Researcher: The target is ribonuclease Z, or possibly one domain of it: MNKILLQFLGSGDAFGSGNRLQSCIYVKTDSHKFLIDCGATSMVGLSQHQVQANEIENILISNLHGDHFGGVPYFIIDAQLNQKRKSPLMIAGPEGITESFHKLMEATFPGSSKIKTSFTLEIKEMEIGARYRFGDVDVLPWPVIHAPGDPHHALRIECGGKVIAYTGDTEWTENLIPFAALSDLLIIESYFYQKTVRYHLDFKTIEANAAHLQTKKLVLNHMSADMLRNLDGIAFEYSEDGRIFEL

The starting nanobody, numbered sequentially along its chain: QVQLQESGGGLVQPGGSLRLSCAASGDTLKNYVAGWYRQAPGHQRELVAVKYTDDSTVYTESVKGRFTISRDNARKMVYLQMNSLKPEDTAVYYCNAIEFPPPRSRNGGYSYWGQGTQVTVSS

Predicted complex (target, then binder):
């Protein structure tokens, strides 16, 4: 069986809208297990769905906001103290992730930034436009439009013969058209239903442009309370905590 | 920063060949993902081929083995060689370029499109 399992462990925004956990997506192939984003609630999501944290080989981060990155210190401390992890871990994300990781570790667990872990821990800064290979998972960070000064990127991920395109946070940009092209799954931010704001996508903008997004399956994600109130009658699929997609 | 102009379209019989050219001006192409898209009347614009900055390529299934994307960075050209053309290949063909990596001053990087060139395949 060469299917790829993708499970939302957290599908919500930064604010607990709809009682949803923050961004964290579990991906399992025959040979690899990784996360896309690791928001502050991610250890709860892993526990609720019985995903073994020590089996996660890579954590791919789309931006350094707490609802995408803020769970990493808890993942590391759990690995070190609770799980007594021995297997290597790679955390990869936008430029600046190394400095932000150390600051966040120290702020959440004072003194922890200096701990020599019981396992190999590598923090990798990924440049937009360069391809990175982690095992048999290929990652291409892609330019999108989010708040200036906040390191961010979309992720085009190839694994198991499938393409997963994850936008992270962005407003509409025509760069999403080639980004989504020939993907098996596009996970796209749909923050508001109809309200256009800088640095975030709204559903009506997605709906108007959906015909240009050449993907086998489009899934709405990262929805505010406003978007969640407007899900009735929508002909689009959307994420939910625990929801599974097979590719 | 980059301007794109397609040429080489026209009328061709089924089984024929055409070579589309996309001339870039205002910037070099070496730091761009280049692509060809097409749009038939009443249909959405669809991807035909992409050539990434590492020269890897992706083709939509319906054109694999018949079409070849290439580029010449020194001449600032992107090409689409179209062989074994079929009536369903009839469309306006657009050249696309996306900054890869974008300059740091441009959040998200810009995507640029040409004006299109008509390809008509009819008996």
């Amino acid at each position: 069986m060469n299917k790829i399992l993708l499970q939302f462990l957290g599908s919500g925004d930064a604010f607990g809208s709809g009682n949803r956990l923050q961004s964290c997506i579990y991906v399992k192939t025959d040979s690899h297990k990784f996360l896309i984003d690791c928001g502050a609630t991610s250890m709860v999501g892993l526990s609720q769905h019985q995903v073994q944290a020590n089996e996660i080989e890579n954590i791919l981060i789309s931006n350094l906001h707490g609802d995408h990155f803020g769970g990493v210190p808890y993942f590391i401390i759990d690995a070190q103290l609770n799980q007594k992890r021995k297997s290597p871990l790679m955390i990869a994300g936008p430029e600046g992730i190394t400095e932000s990781f150390h600051k966040l570790m120290e702020a959440t667990f004072p003194g922890s930034s200096k701990i020599k872990t019981s396992f190999t821990l590598e923090i990798k800064e990924m440049e937009i436009g360069a391809r990175y290979r982690f095992g048999d998972v290929d990652v291409l960070p892609w330019p999108v439009i989010h708040a200036p000064g906040d390191p961010h990127h979309a992720l085009r991920i190839e694994c198991g013969g499938k393409v997963i395109a994850y936008t992270g946070d962005t407003e509409w940009t025509e760069n999403l058209i080639p980004f989504a092209a020939l993907s098996d799954l596009l996970i796209i931010e749909s923050y508001f239903y109809q309200k256009t704001v800088r640095y975030h996508l709204d559903f009506k903008t997605i709906e108007a442009n959906a015909a240009h997004l050449q993907t086998k399956k489009l899934v709405l994600n990262h929805m505010s309370a406003d978007m969640l109130r407007n899900l009735d009658g929508i002909a689009f699929e959307y994420s939910e905590d625990g929801r599974i997609f097979e590719l | 920063q980059v301007q794109l102009q397609e040429s080489g379209g026209g009328l061709v019989q089924p089984g024929g060949s055409l070579r589309l050219s996309c001339a870039a001006s205002g910037d070099t192409l070496k730091n761009y993902v280049a692509g060809w898209y097409r749009q038939a009347p009443g249909h959405q614009r669809e991807l035909v081929a992409v050539k990434y900055t590492d020269d890897s390529t992706v083709y939509t299934e319906s054109v694999k083995g018949r079409f070849t994307i290439s580029r010449d960075n020194a001449r600032k050209m992107v090409y689409l060689q179209m062989n074994s053309l079929k009536p369903e290949d009839t469309a306006v063909y657009y050249c696309n370029a996306i900054e890869f990596p974008p300059p740091r001053s441009r959040n998200g990087g810009y995507s640029y499109w040409g004006q299109g060139t008509q390809v008509t395949v009819s008996s």

Modeller: Every structure and effect on binding described here comes from computation, not from measurement.

Researcher: What does P to S at position 103 of the binder do?

Modeller: P103, in CDR3, has no lasting contact with the target. The variant ranks lower. Serine makes none either, and binder N107 loses its packing against target I145. Proline restricts the backbone, so it may help hold the loop in shape.

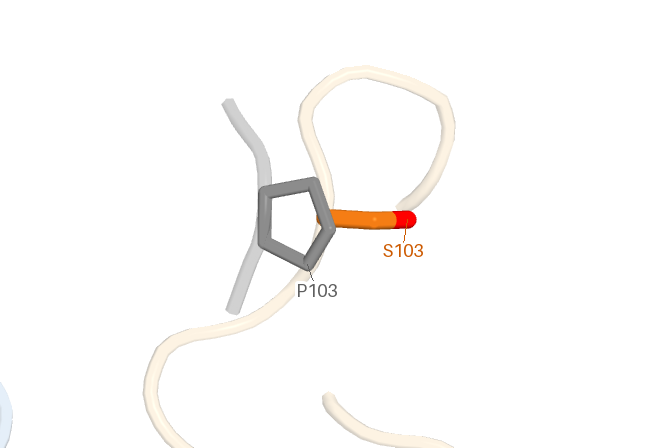
P to S at position 103, with no target residue near enough to draw; close-ups show old side chains gray, new ones orange and target residues blue. In every panel, a dashed line is a polar contact in that particular model; only those that persist from model to model count as bonds in the text.

Researcher: What about Y to L at position 52 with F to L at position 100?

Modeller: Y52 in CDR2 and F100 in CDR3 both rest on target L140 and W142, and F100 also reaches G129 and P143. The pair brings a large predicted loss, with no reliable pose. Leucines probably cover this hydrophobic patch less well than rings, though neither mutation can be blamed individually.

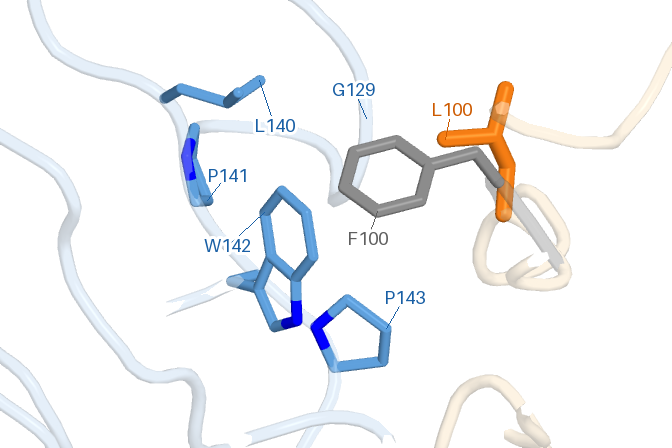
F to L at position 100, overlaid on the earlier pose, with target G129, L140, W142 and P143.

Researcher: And G to Y at position 108?

Modeller: G108 in CDR3 shares a backbone hydrogen bond with target V144. The variant is expected to be a stronger binder and becomes the best design so far. Tyrosine packs against target I145, and that hydrophobic contact apparently outweighs losing the hydrogen bond and some packing elsewhere.

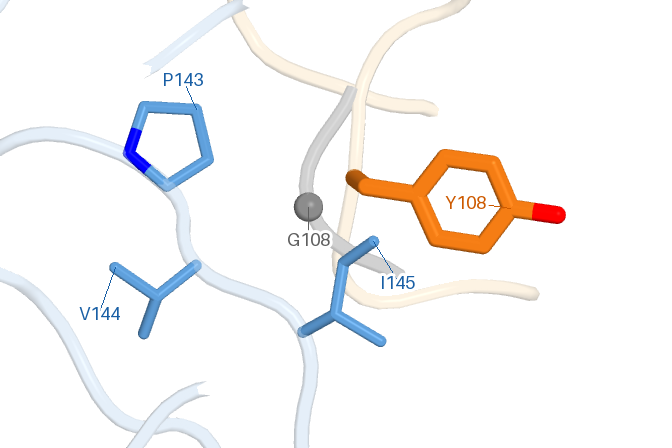
G to Y at position 108, with target P143, V144 and I145.

Researcher: With Y108 in place, how does G to F at position 109 fare?

Modeller: The backbone of G109 hydrogen-bonds to target N175. This mutation is predicted to destabilize the complex greatly, and no dependable pose emerges. A third consecutive ring, between binder Y108 and Y110, might crowd the loop.

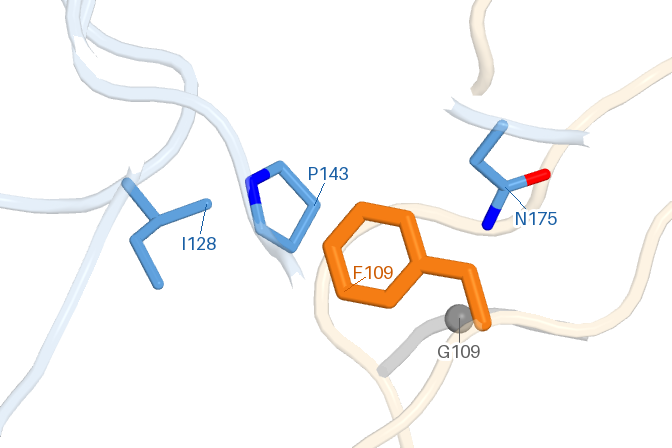
G to F at position 109, with target I128, P143 and N175.

Researcher: Suppose G to F at position 109 comes with T to D at position 53?

Modeller: Besides G109's bond to N175, that touches a hydrogen bond from T53, in CDR2, to the backbone of target G129. The variant ranks lower than the best design so far. F109 now lies against target P143, V144, I145 and N175, while D53 only grazes G129. The contacts don't explain why the pair suffers less than F109 alone.

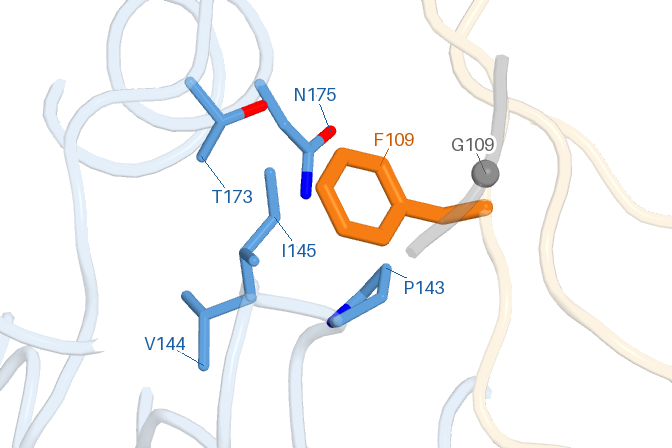
G to F at position 109, with target P143, V144, I145, T173 and N175.

Researcher: What happens with P to K at position 101?

Modeller: P101 in CDR3 sits against target I128. The result is a predicted loss. Lysine hardly reaches I128, and binder D54 stops packing on target R131. In this version of the loop, proline's contact seems useful.

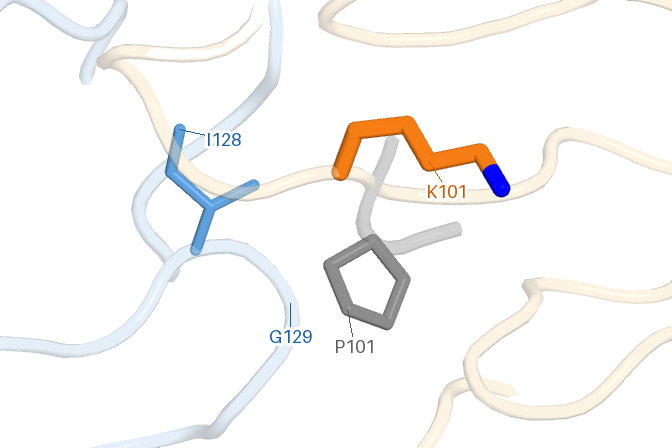
P to K at position 101, with target I128 and G129.

Researcher: How about Y to R at position 108 with Y to S at position 110?

Modeller: Y108 leans on target I145, while Y110 has no persistent contact. Together they give a predicted gain, and both are carried forward. R108 keeps the I145 packing and forms a salt bridge with target E171, despite the like charge of target R198 nearby. S110 stays unengaged, and binder R104 gains a backbone hydrogen bond to target E95. The salt bridge is a plausible contributor, but neither mutation is isolated.

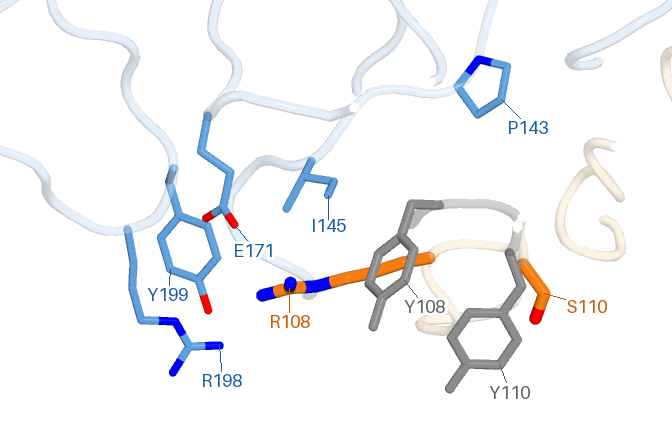
Y to R at position 108 and Y to S at position 110, with target I145, E171 and R198.

Researcher: What does G to F at position 109 do between R108 and S110?

Modeller: Here G109 no longer holds any steady contact. The mutation is predicted to stabilize the complex and joins the best design so far. F109 nestles against target P143, V144, I145, T173 and N175, although binder Y37 leaves target I177. Unlike before, there is no N175 hydrogen bond to forfeit, and the flanking tyrosines are gone, which may give the ring room.

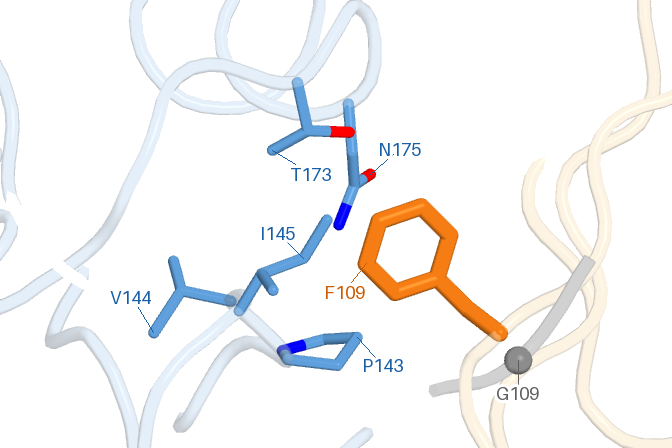
G to F at position 109, with target P143, V144, I145, T173 and N175.

Researcher: And A to V at position 34 with T to S at position 53?

Modeller: A34 in CDR1 has no regular target contact; T53 packs on target G129 and hydrogen-bonds to its backbone. The variant ranks far lower, without a trustworthy pose. Valine could strain the nanobody's interior, or serine could miss threonine's methyl group; the two can't be separated.

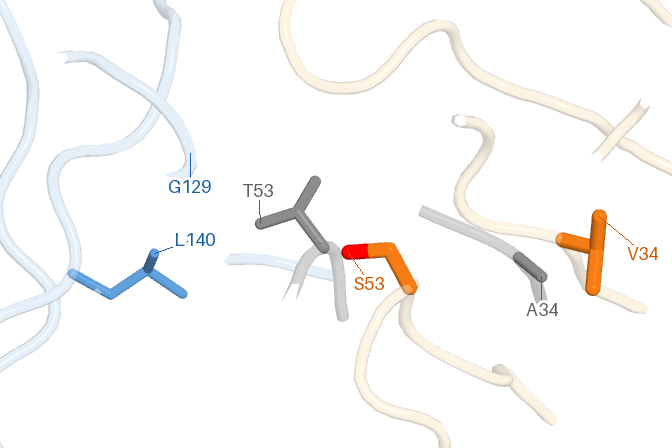
A to V at position 34 and T to S at position 53, with target G129 and L140.

Researcher: What of Y to P at position 32 with P to S at position 103?

Modeller: Y32 in CDR1 makes no lasting contact, but P103 now rests on target E127. A much weaker binder is expected. P32 stays clear of the target, and S103 only brushes E95 and E127. Binder L47, T53 and R104 lose packing on target P178, G129 and E95, respectively. Either mutation could reshape its loop.

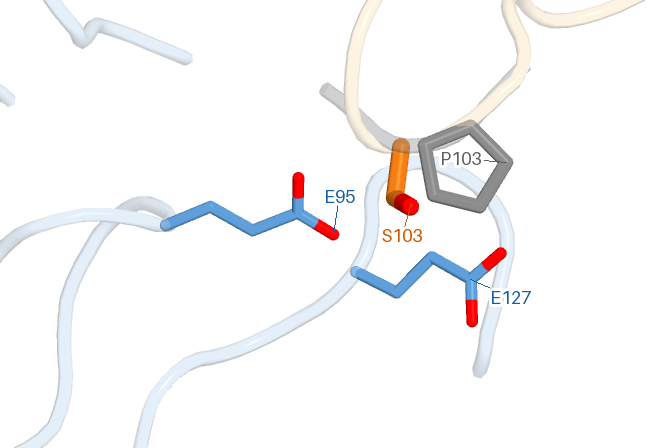
P to S at position 103, with target E95 and E127.

Researcher: And P to S at position 103 with S to G at position 105?

Modeller: P103 touches target E127, while S105 has no stable contact. The predicted loss is large. S103 still meets E127 and G105 gains nothing, but binder R45, L47 and R104 lose contacts with target H212, P178 and E95, respectively. Both mutations add backbone freedom, which may make CDR3 costlier to order.

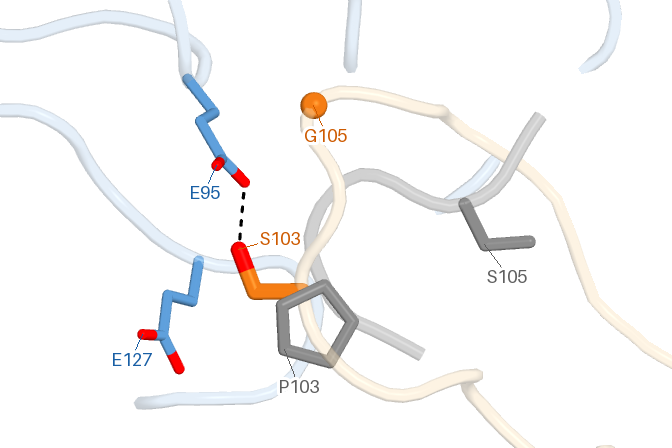
P to S at position 103 and S to G at position 105, with target E95 and E127.

Researcher: How does I to F at position 98 fare with P to R at position 103?

Modeller: I98 in CDR3 packs against target N175 and P178, and P103 against E127. This variant ranks much lower. F98 keeps N175 but trades P178 for W142, and R103 finds no steady partner. Binder L47 and V50 also leave P178, although Y37 regains target I177. The bulkier ring may shift the binder, or the missing proline may loosen the loop.

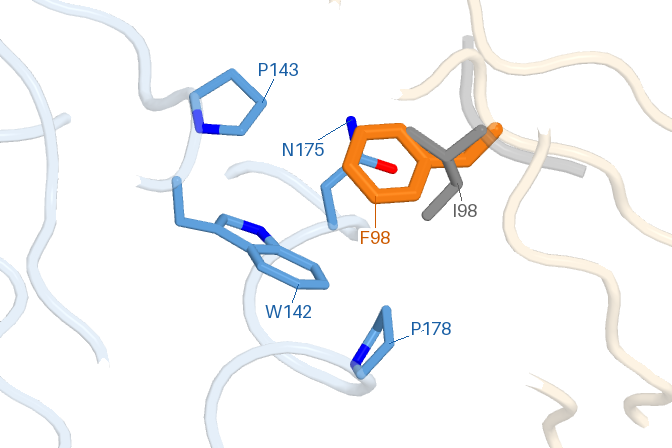
I to F at position 98, with target W142, P143, N175 and P178.

Researcher: What about T to D at position 53 alone?

Modeller: T53 supplies both packing and a hydrogen bond at target G129. The mutation is predicted to destabilize the complex sharply. D53 scarcely touches G129, and binder L47 leaves target P178, though N107 gains contacts with target H152. Aspartate lacks threonine's hydroxyl and methyl, and its charge probably suits this spot poorly.

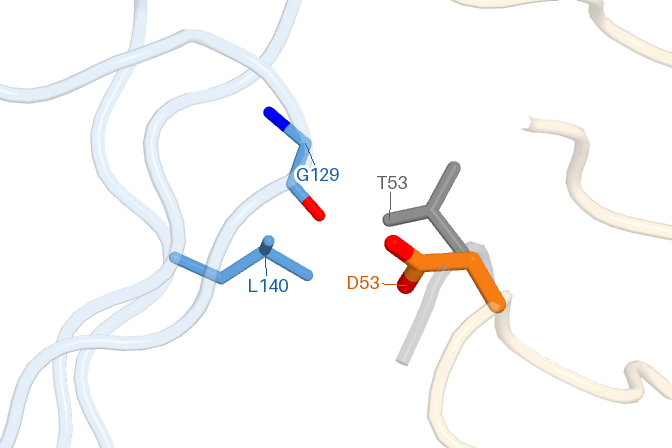
T to D at position 53, with target G129 and L140.

Researcher: And P to K at position 101 in the current loop?

Modeller: P101 now lies against target P143 instead of I128. This time there is a predicted gain, and K101 is kept. Lysine itself has no steady contact, but binder N31 and R108 gain hydrogen bonds to the backbones of target I128 and H152, respectively. Binder R104 lets go of target E95, and L47 of P178. The benefit looks indirect, perhaps a resettling that the earlier loop did not allow.

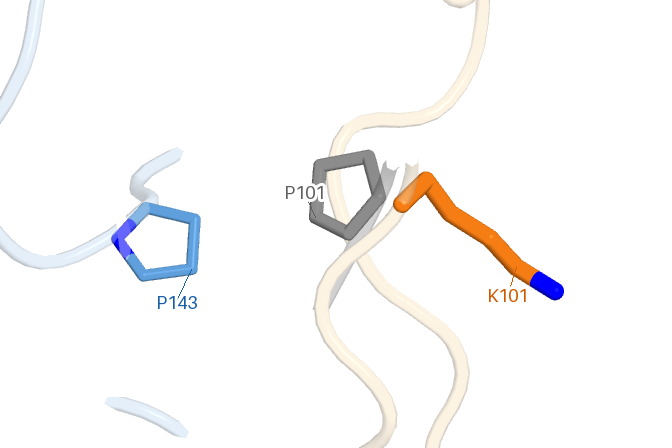
P to K at position 101, with target P143.

Researcher: What does Y to I at position 52 do?

Modeller: Y52 covers target L140 and W142 and hydrogen-bonds to the backbone of P178. The variant is expected to be a far weaker binder. Isoleucine retains only W142, and neighbouring binder T53 and D54 lose contacts with target G129 and R131. A new salt bridge from binder R45 to target E174 doesn't compensate. Tyrosine's reach and hydroxyl likely anchor CDR2.

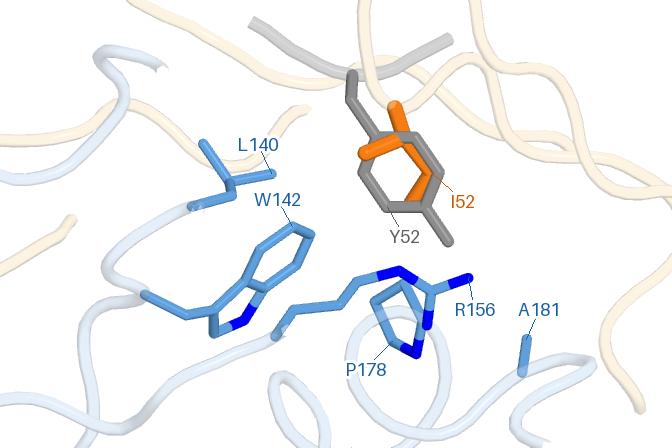
Y to I at position 52, with target L140, W142 and P178.

Researcher: And N to S at position 31?

Modeller: N31 in CDR1 hydrogen-bonds to the backbone of target I128. The ranking is essentially unchanged, so N31 stays. Serine loses that bond and just skims target G129, suggesting the bond contributes little.

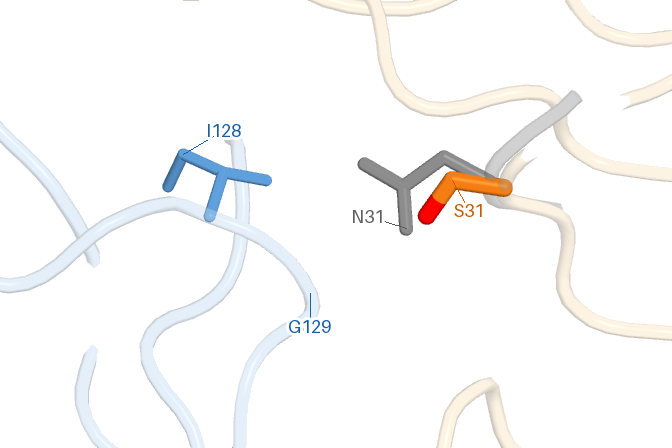
N to S at position 31, with target I128 and G129.

Researcher: How about Y to D at position 52?

Modeller: Y52 still spans target L140, W142 and the P178 backbone. A large predicted loss follows, and no convincing pose remains. A short, charged side chain presumably cannot cover that hydrophobic surface.

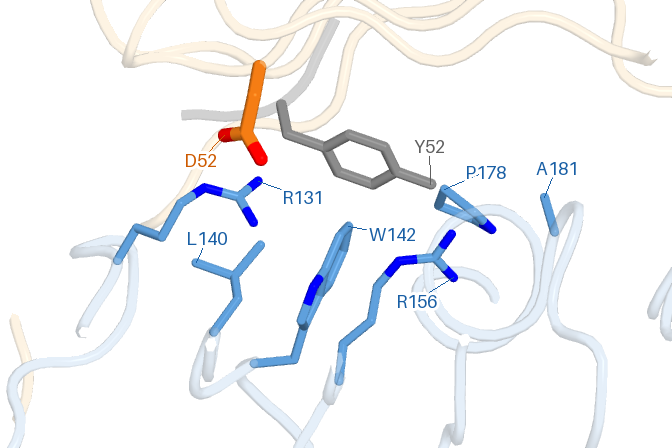
Y to D at position 52, with target L140, W142, R156 and P178.

Researcher: Which design is best overall?

Modeller: The one carrying K101, R108, F109 and S110, all in CDR3. It ranks far higher than the start and has a confidently predicted interface: QVQLQESGGGLVQPGGSLRLSCAASGDTLKNYVAGWYRQAPGHQRELVAVKYTDDSTVYTESVKGRFTISRDNARKMVYLQMNSLKPEDTAVYYCNAIEFKPPRSRNRFSSYWGQGTQVTVSS

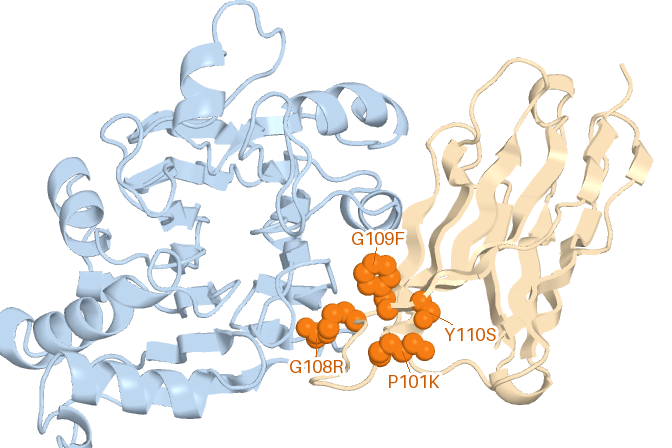
The whole final complex, target pale blue and binder pale orange, with side chains that differ from the start as orange spheres.

Researcher: What does this target want from a binder?

Modeller: The predictions favor aromatic rings on its hydrophobic surface: binder Y52 over target L140 and W142, F100 over I128, W142 and P143, and F109 along P143 to I145, T173 and N175. F100 is only changed alongside Y52, so its individual importance is less certain.

Around these, they favor threonine at binder position 53 against target G129, and the final model retains a salt bridge from binder D54 to target R131. Arginine suits position 108 alongside S110, though it ends up bonded to the target's H152 backbone instead of E171. Position 31 tolerates serine.

They disfavor smaller or charged residues at position 52, aspartate at 53, and replacing P103, since every variant without it ranks lower. F109 and K101 bring predicted gains only after other CDR3 mutations, so avoid judging either apart from its loop.